User: The target is methylated-DNA--protein-cysteine methyltransferase: MQDQTYYTYLQSPIGWIEIESSSVGITSLRFTESEPQREKIENKITLQCKTELEEYFRKERKQFSVSLAPEGSEFQQKVWKALNEIPYGTTTSYGKIAEILGDPHAVRAVGKANGSNPIAIIVPCHRVIGASGNLTGYAWGLDKKQWLLKLEQAAFQTTLF

The starting minibinder is: MSEEEVLDMLEYVWNYYLRNPEKVDSTLEFLEDLLKEFPEDSEVYKVALEKYKIAKERKKAQQ

Co-folded model of the target and the binder:
């Protein structure tokens, strides 16, 4: 049967955030440049997600409890689940994730799956950095990645040389 | 993915190979994939080719 799509948005310290869910869980969380014009259609899952994000930005929440239902290939799902094991305030590398998945040579595929993460923040792709500590890349820009890591007090290298 | 990210991943796989030299075949396969995907004038291609030649020579010397 077709599943209903629910939608909401909120303002955050680093920009507007759009949130989508199915009846089962959050399917998308992404940054936008301006206030969304799309009409809200909320359910208990999108409302919970907004509350937990607000608590996260106030440094009152370190782990999310909202249900997630991201769409993707079996390999993408494995990568995103491994990302969810990265503790708040810590970082890891693409290579370490590839090792966890049992194939150190899959590191490029891991990087592609990390970059295709549909649920920013809650699936913590911002916690994956270069082996040397460099921020390397982020789907929504390195300024947001750096900001999120600083909020969590995670160690990383800046470009201050 | 940026070229900088791919170079970071290449360095990781290379260091893994140096610690696990029995993994030469999978390392060669990884490097071959980069050589097929990236243009010959890219930094990724140049580094991958350099490492490919080294790994090939080491494999030959072990036989």
């Amino acid at each position: 049967m077709q599943d209903q799509t629910y939608y909401t948005y909120l303002q955050s310290p680093i920009g507007w955030i759009e949130i989508e869910s199915s009846s089962v869980g959050i399917t998308s969380l992404r940054f936008t440049e301006s206030e969304p014009q799309r009409e809200k259609i909320e359910n208990k899952i999108t409302l919970q997600c907004k509350t937990e994000l607000e608590e996260y930005f106030r440094k009152e929440r370190k782990q999310f409890s909202v249900s997630l239902a991201p769409e993707g290939s079996e390999f993408q799902q494995k990568v995103w689940k491994a990302l969810n094991e990265i503790p708040y305030g810590t970082t890891t590398s693409y290579g370490k994730i590839a090792e966890i998945l049992g194939d150190p040579h899959a590191v490029r595929a891991v990087g592609k799956a990390n970059g295709s993460n549909p649920i920013a923040i809650i699936v913590p792709c911002h916690r994956v950095i270069g082996a040397s500590g460099n921020l390397t890349g982020y789907a929504w820009g390195l300024d947001k990645k750096q900001w999120l890591l600083k909020l969590e007090q995670a160690a990383f290298q800046t470009t201050l040389f | 993915m940026s070229e900088e990210e791919v170079l970071d991943m290449l360095e990781y796989v290379w260091n893994y190979y140096l610690r696990n030299p029995e993994k030469v075949d999978s390392t060669l396969e990884f490097l071959e994939d980069l050589l097929k995907e990236f243009p010959e004038d890219s930094e990724v291609y140049k580094v991958a080719l350099e490492k490919y030649k080294i790994a090939k020579e080491r494999k030959k010397a072990q036989q």

Where do they meet?

Reply: Two binder helices face target helix residues including Tyr94, Gly95, Glu99, Val107 and Arg108, and loop residues including Pro104, His105, Gly130, Ala131 and Thr136. Every residue numbered above 90 is the target's. All structures and binding effects here are computed estimates, untested by experiment.

User: The binder's Ser26, in helix 2, rests against His105. Which binds more tightly, Ser26Pro or the starting template?

Reply: The mutant, by prediction, so it becomes the template. Proline keeps that contact, while binder Glu5 gains packing on Tyr94 and binder Tyr12 on Pro104. Proline may steady the start of the helix.

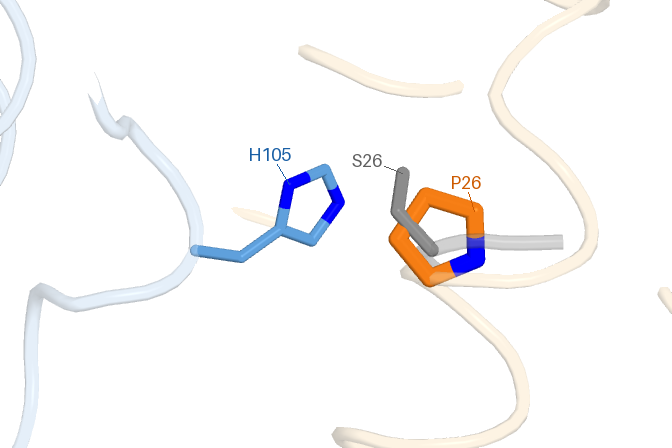
Ser26Pro beside His105, with the old side chain gray, the new one orange and target residues blue. The close-ups each come from a single predicted structure, whose polar contacts are dashed; the text goes by what most predictions agree on, which may be fewer bonds.

User: Asp8, in helix 1, touches Gly130 and hydrogen-bonds to Ala131's backbone. Does Asp8Tyr raise, lower or preserve binding?

Reply: It lowers predicted binding sharply, and no reliable pose emerges. A bulky ring probably fits poorly against this loop.

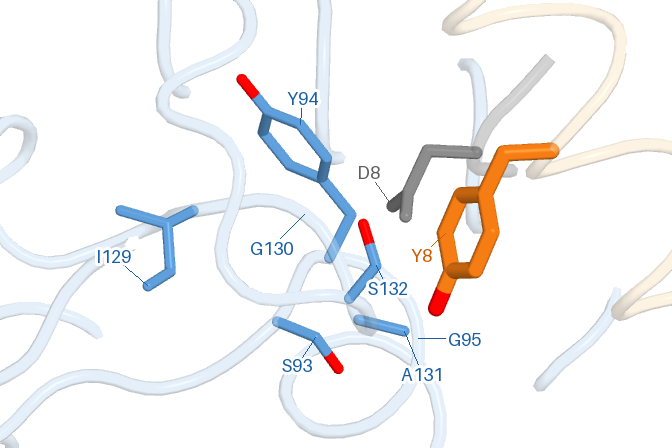
Asp8Tyr near Gly130 and Ala131.

User: Glu5, in helix 1, hydrogen-bonds to Tyr94 and lies against it and Thr136. Before I order Glu5Asn, does it hurt?

Reply: No, it is predicted to be neutral, and the template stays. Asparagine keeps only Thr136, and binder Tyr12 leaves Pro104. The hydrogen bond seems dispensable.

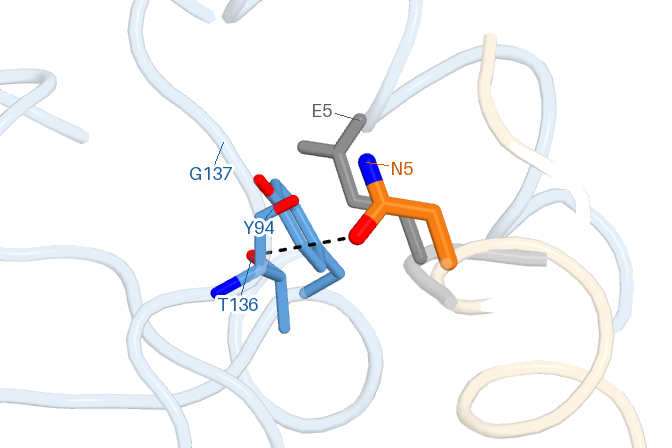
Glu5Asn near Tyr94 and Thr136.

User: Tyr12, in helix 1, touches Gly95, Glu99 and Pro104, hydrogen-bonding to Glu99 and Gly95's backbone. Is Tyr12Phe a downgrade?

Reply: No, a predicted upgrade, and the new template. The ring loses both hydrogen bonds but keeps its packing and adds Val107, while binder Arg19 forms a salt bridge with Glu99. Nonpolar contact seems to matter more here than the hydroxyl.

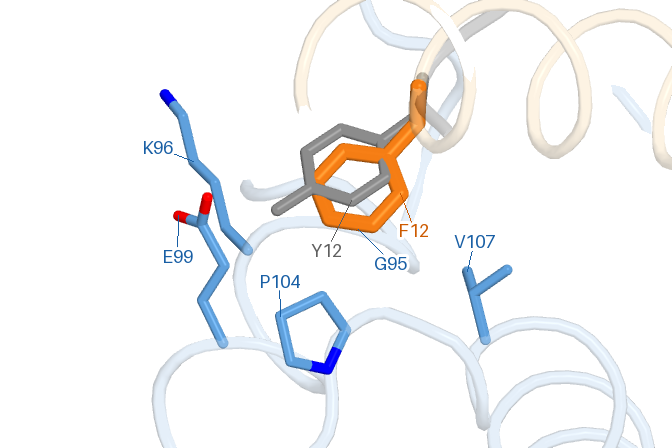
Tyr12Phe among Gly95, Glu99, Pro104 and Val107.

User: Phe12 now covers Gly95, Glu99, Pro104 and Val107. Which binds better, Phe12Leu or the template?

Reply: The template, by a wide predicted margin. The mutant has no dependable pose. Leucine probably cannot replace a flat ring over the surface that glycine leaves open.

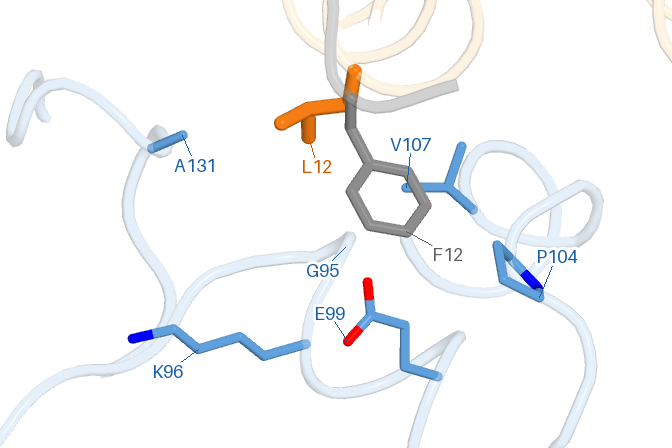
Phe12Leu near Gly95, Pro104 and Val107.

User: Glu4, in helix 1, hydrogen-bonds to Asn134 in the template. What does Glu4Asp do to binding?

Reply: It preserves it in the model, and is not adopted. The shorter acid makes no lasting contact, while binder Met1 picks up Gly111. The Asn134 bond probably contributes little.

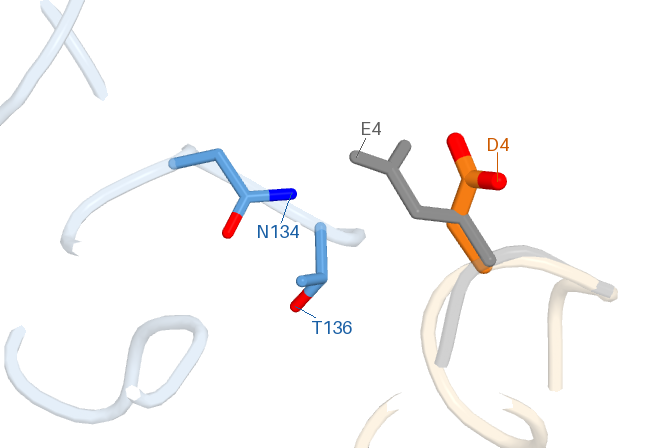
Glu4Asp near Asn134 and Thr136.

User: Thr27, in helix 2, hydrogen-bonds to His105. Would Thr27Tyr hurt?

Reply: Yes, predicted binding suffers badly, with no convincing placement. Tyrosine may be too large to sit beside the histidine.

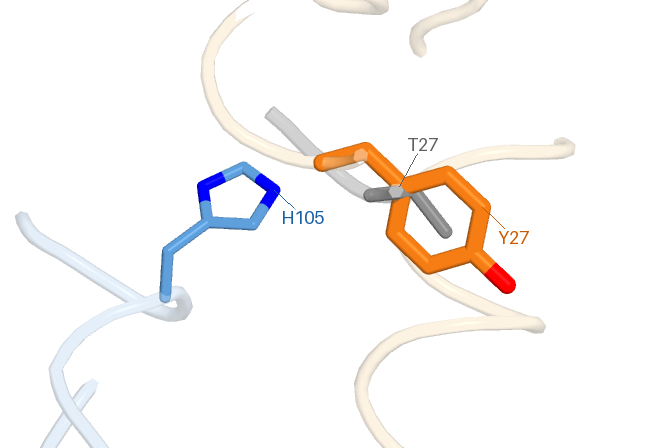
Thr27Tyr beside His105.

User: Met9, in helix 1, nestles against Tyr94, Val107 and Arg108. Should Met9Ile count as a step down?

Reply: Yes, a large one in the predictions. Isoleucine touches the same residues, but binder Glu5 loses its packing on Tyr94 and binder Phe30 loses Val107. A branched side chain may fit less well than flexible methionine, unsettling its neighbors.

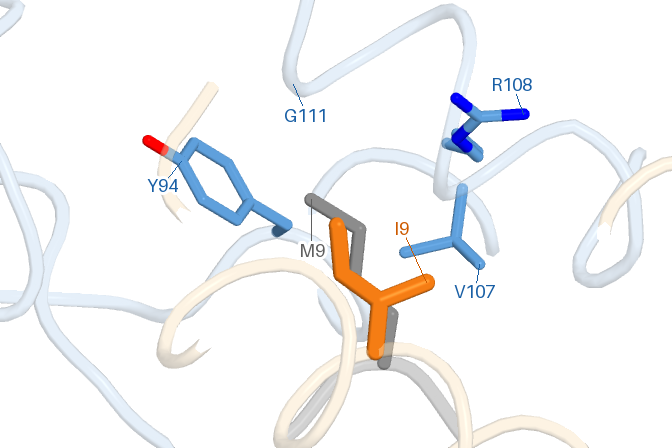
Met9Ile among Tyr94, Val107 and Arg108.

User: Back to Phe12, on Gly95, Glu99, Pro104 and Val107. Is Phe12Trp or the template tighter?

Reply: Neither; they are modeled as equivalent, so phenylalanine stays. Tryptophan trades Val107 for Ala131, while binder Glu5's packing on Tyr94 and binder Arg19's salt bridge disappear. Another aromatic face apparently serves.

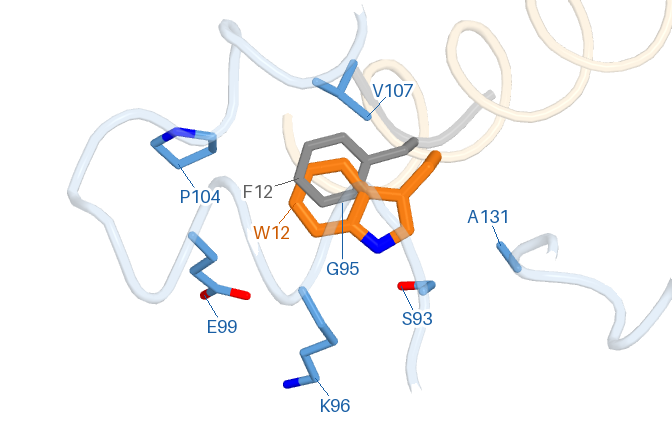
Phe12Trp near Gly95, Glu99, Pro104 and Ala131.

User: Tyr16, in helix 1, leans on Pro104 and His105. Does Tyr16Met strengthen, weaken or maintain binding?

Reply: It is predicted to weaken it greatly, leaving no trustworthy pose. Those two target rings may need a ring to pack against.

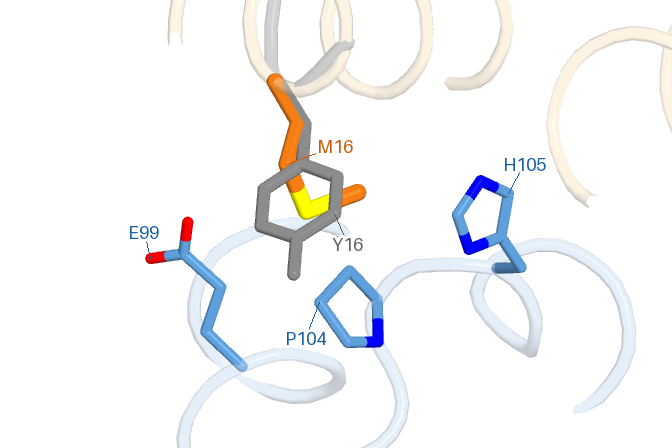
Tyr16Met laid onto the template's pose, near Pro104 and His105.

User: Before I order Tyr16Trp, at that same Pro104 and His105 contact, does it cost anything?

Reply: Yes, predicted binding falls, though less than with methionine. Tryptophan keeps both contacts, so they don't explain the loss; tyrosine's shape may simply fit better.

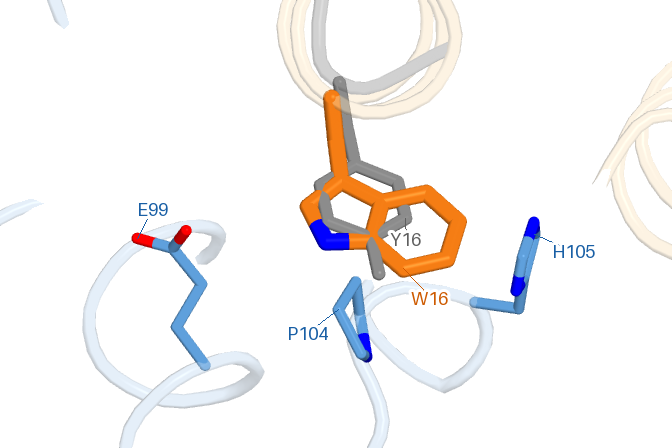
Tyr16Trp beside Pro104 and His105.

User: Is Phe12Arg, replacing the ring on Gly95, Glu99, Pro104 and Val107, a downgrade?

Reply: Yes, a severe predicted one, without a settled pose. Although Glu99 offers an opposite charge, arginine probably cannot supply the aromatic packing.

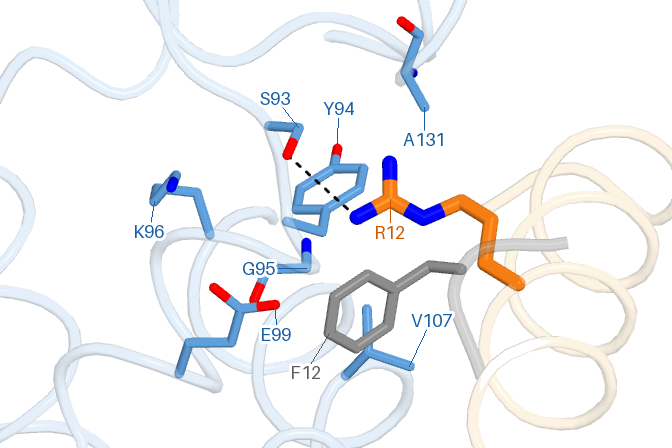
Phe12Arg near Gly95, Glu99 and Val107.

User: Asp8 still meets Gly130 and Ala131's backbone. How does Asp8Glu compare with the template?

Reply: They look equivalent in the predictions, so aspartate remains. Glutamate keeps both interactions. Binder Val13 gains packing and binder Thr27 a backbone hydrogen bond with His105, while binder Glu5 loses Tyr94. Either acid seems to suit this loop.

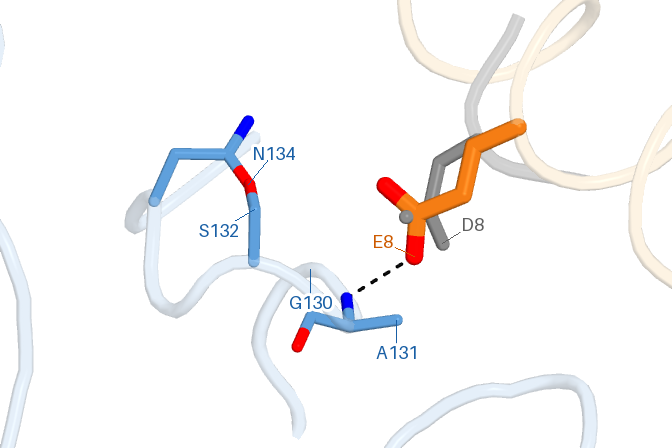
Asp8Glu near Gly130 and Ala131.

User: Lys23, in the loop between the helices, only grazes His105. Which way does Lys23Ile move binding, if at all?

Reply: Steeply down, by prediction, with no credible pose. So faint a contact doesn't explain that; isoleucine might disturb the loop's shape.

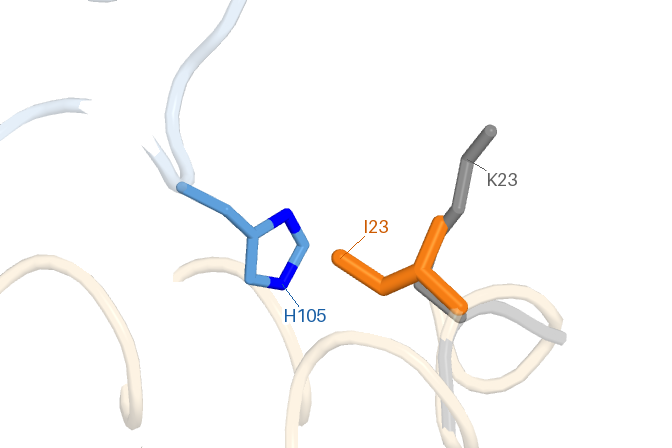
Lys23Ile laid onto the template's pose, near His105.

User: Val6, in helix 1, has no consistent target contact. Would ordering Val6Glu cost me binding?

Reply: No, it is predicted to help, and becomes the template. Glutamate forms a salt bridge with Arg108, and binder Met1 gains Gly111. Pairing with that positive charge probably explains the gain.

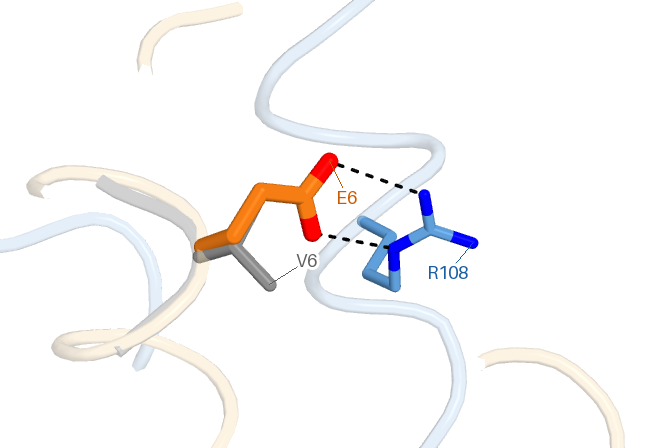
Val6Glu beside Arg108.

User: Is Tyr16Val, replacing the ring on Pro104 and His105, a step backward?

Reply: Yes, a big one in the model. The binder takes a different pose, where valine just brushes Leu142. It is probably too small to anchor the original arrangement.

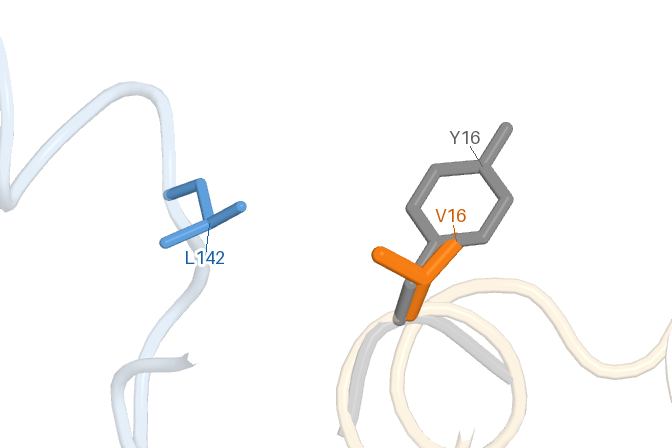
Tyr16Val near Leu142, with the old binder laid onto the new pose.

User: Met9 sits against Tyr94, Val107 and Arg108. Which holds tighter, Met9Glu or the template?

Reply: The template is predicted to, by far. Glutamate keeps only Val107. Binder Met1 loses Arg108 and Lys112, and binder Asp8 loses Gly130, though binder Val13 gains His105. This spot seems to need methionine's nonpolar reach, even with arginine nearby.

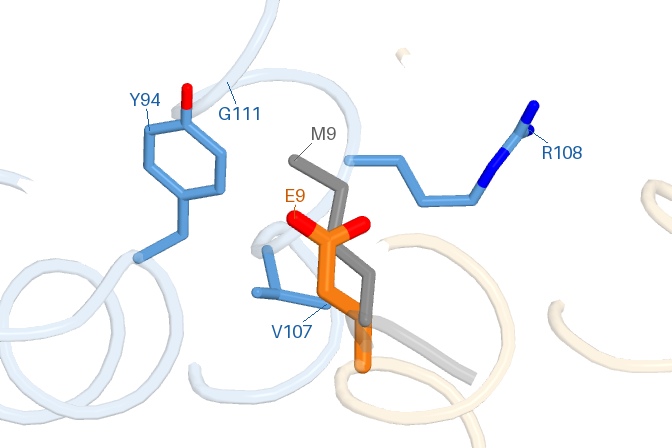
Met9Glu near Tyr94, Val107 and Arg108.

User: Glu5 touches Tyr94 and Thr136, hydrogen-bonding to the tyrosine. Does Glu5Leu raise, lower or preserve binding?

Reply: It raises predicted binding and is carried forward. Leucine packs against both without the hydrogen bond. Since asparagine is neutral here, the gain probably comes from nonpolar packing rather than just removing charge.

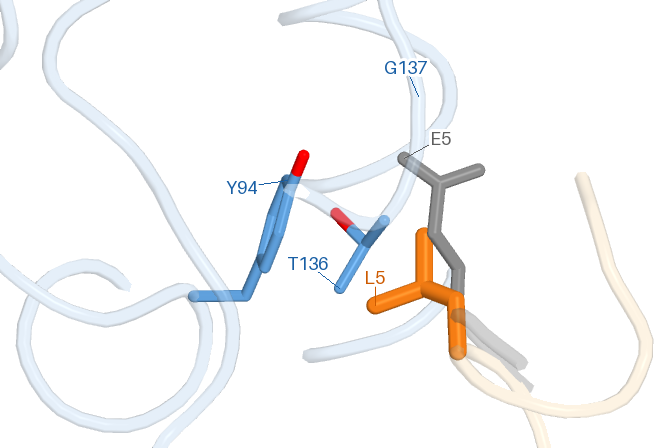
Glu5Leu against Tyr94 and Thr136.

User: Which design is best overall?

Reply: The one combining Glu5Leu, Val6Glu, Tyr12Phe and Ser26Pro. It has a confidently modeled interface and is predicted to bind far better than the start: MSEELELDMLEFVWNYYLRNPEKVDPTLEFLEDLLKEFPEDSEVYKVALEKYKIAKERKKAQQ

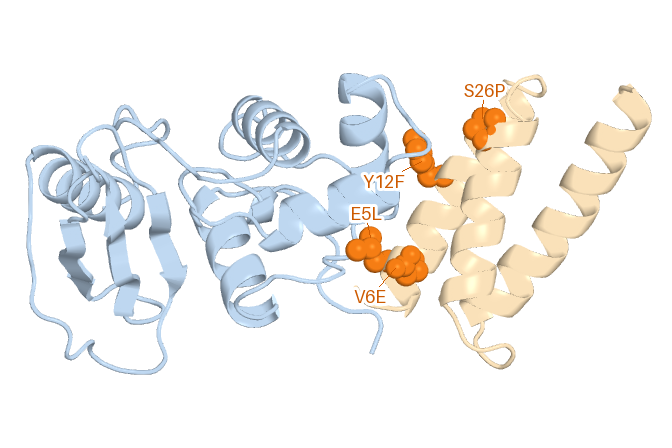
The final complex, with the target pale blue, the binder pale orange and the changed side chains as orange spheres.

User: What does this target want from a binder?

Reply: The predictions favor a nonpolar core along binder helix 1: leucine at 5 against Tyr94 and Thr136, methionine at 9 against Tyr94, Val107 and Arg108, phenylalanine or tryptophan at 12 over Gly95, and tyrosine at 16 on Pro104 and His105.

Around that core, they favor glutamate at 6 for Arg108, an acid at 8 for Ala131's backbone, and proline at 26 and threonine at 27 beside His105. Binder Phe30, Leu34 and Glu37 also meet Arg108, though no swap tests them.

They argue against tyrosine at 8 or 27, isoleucine or glutamate at 9, nonaromatic side chains at 12 or 16, tryptophan at 16, and isoleucine in place of Lys23.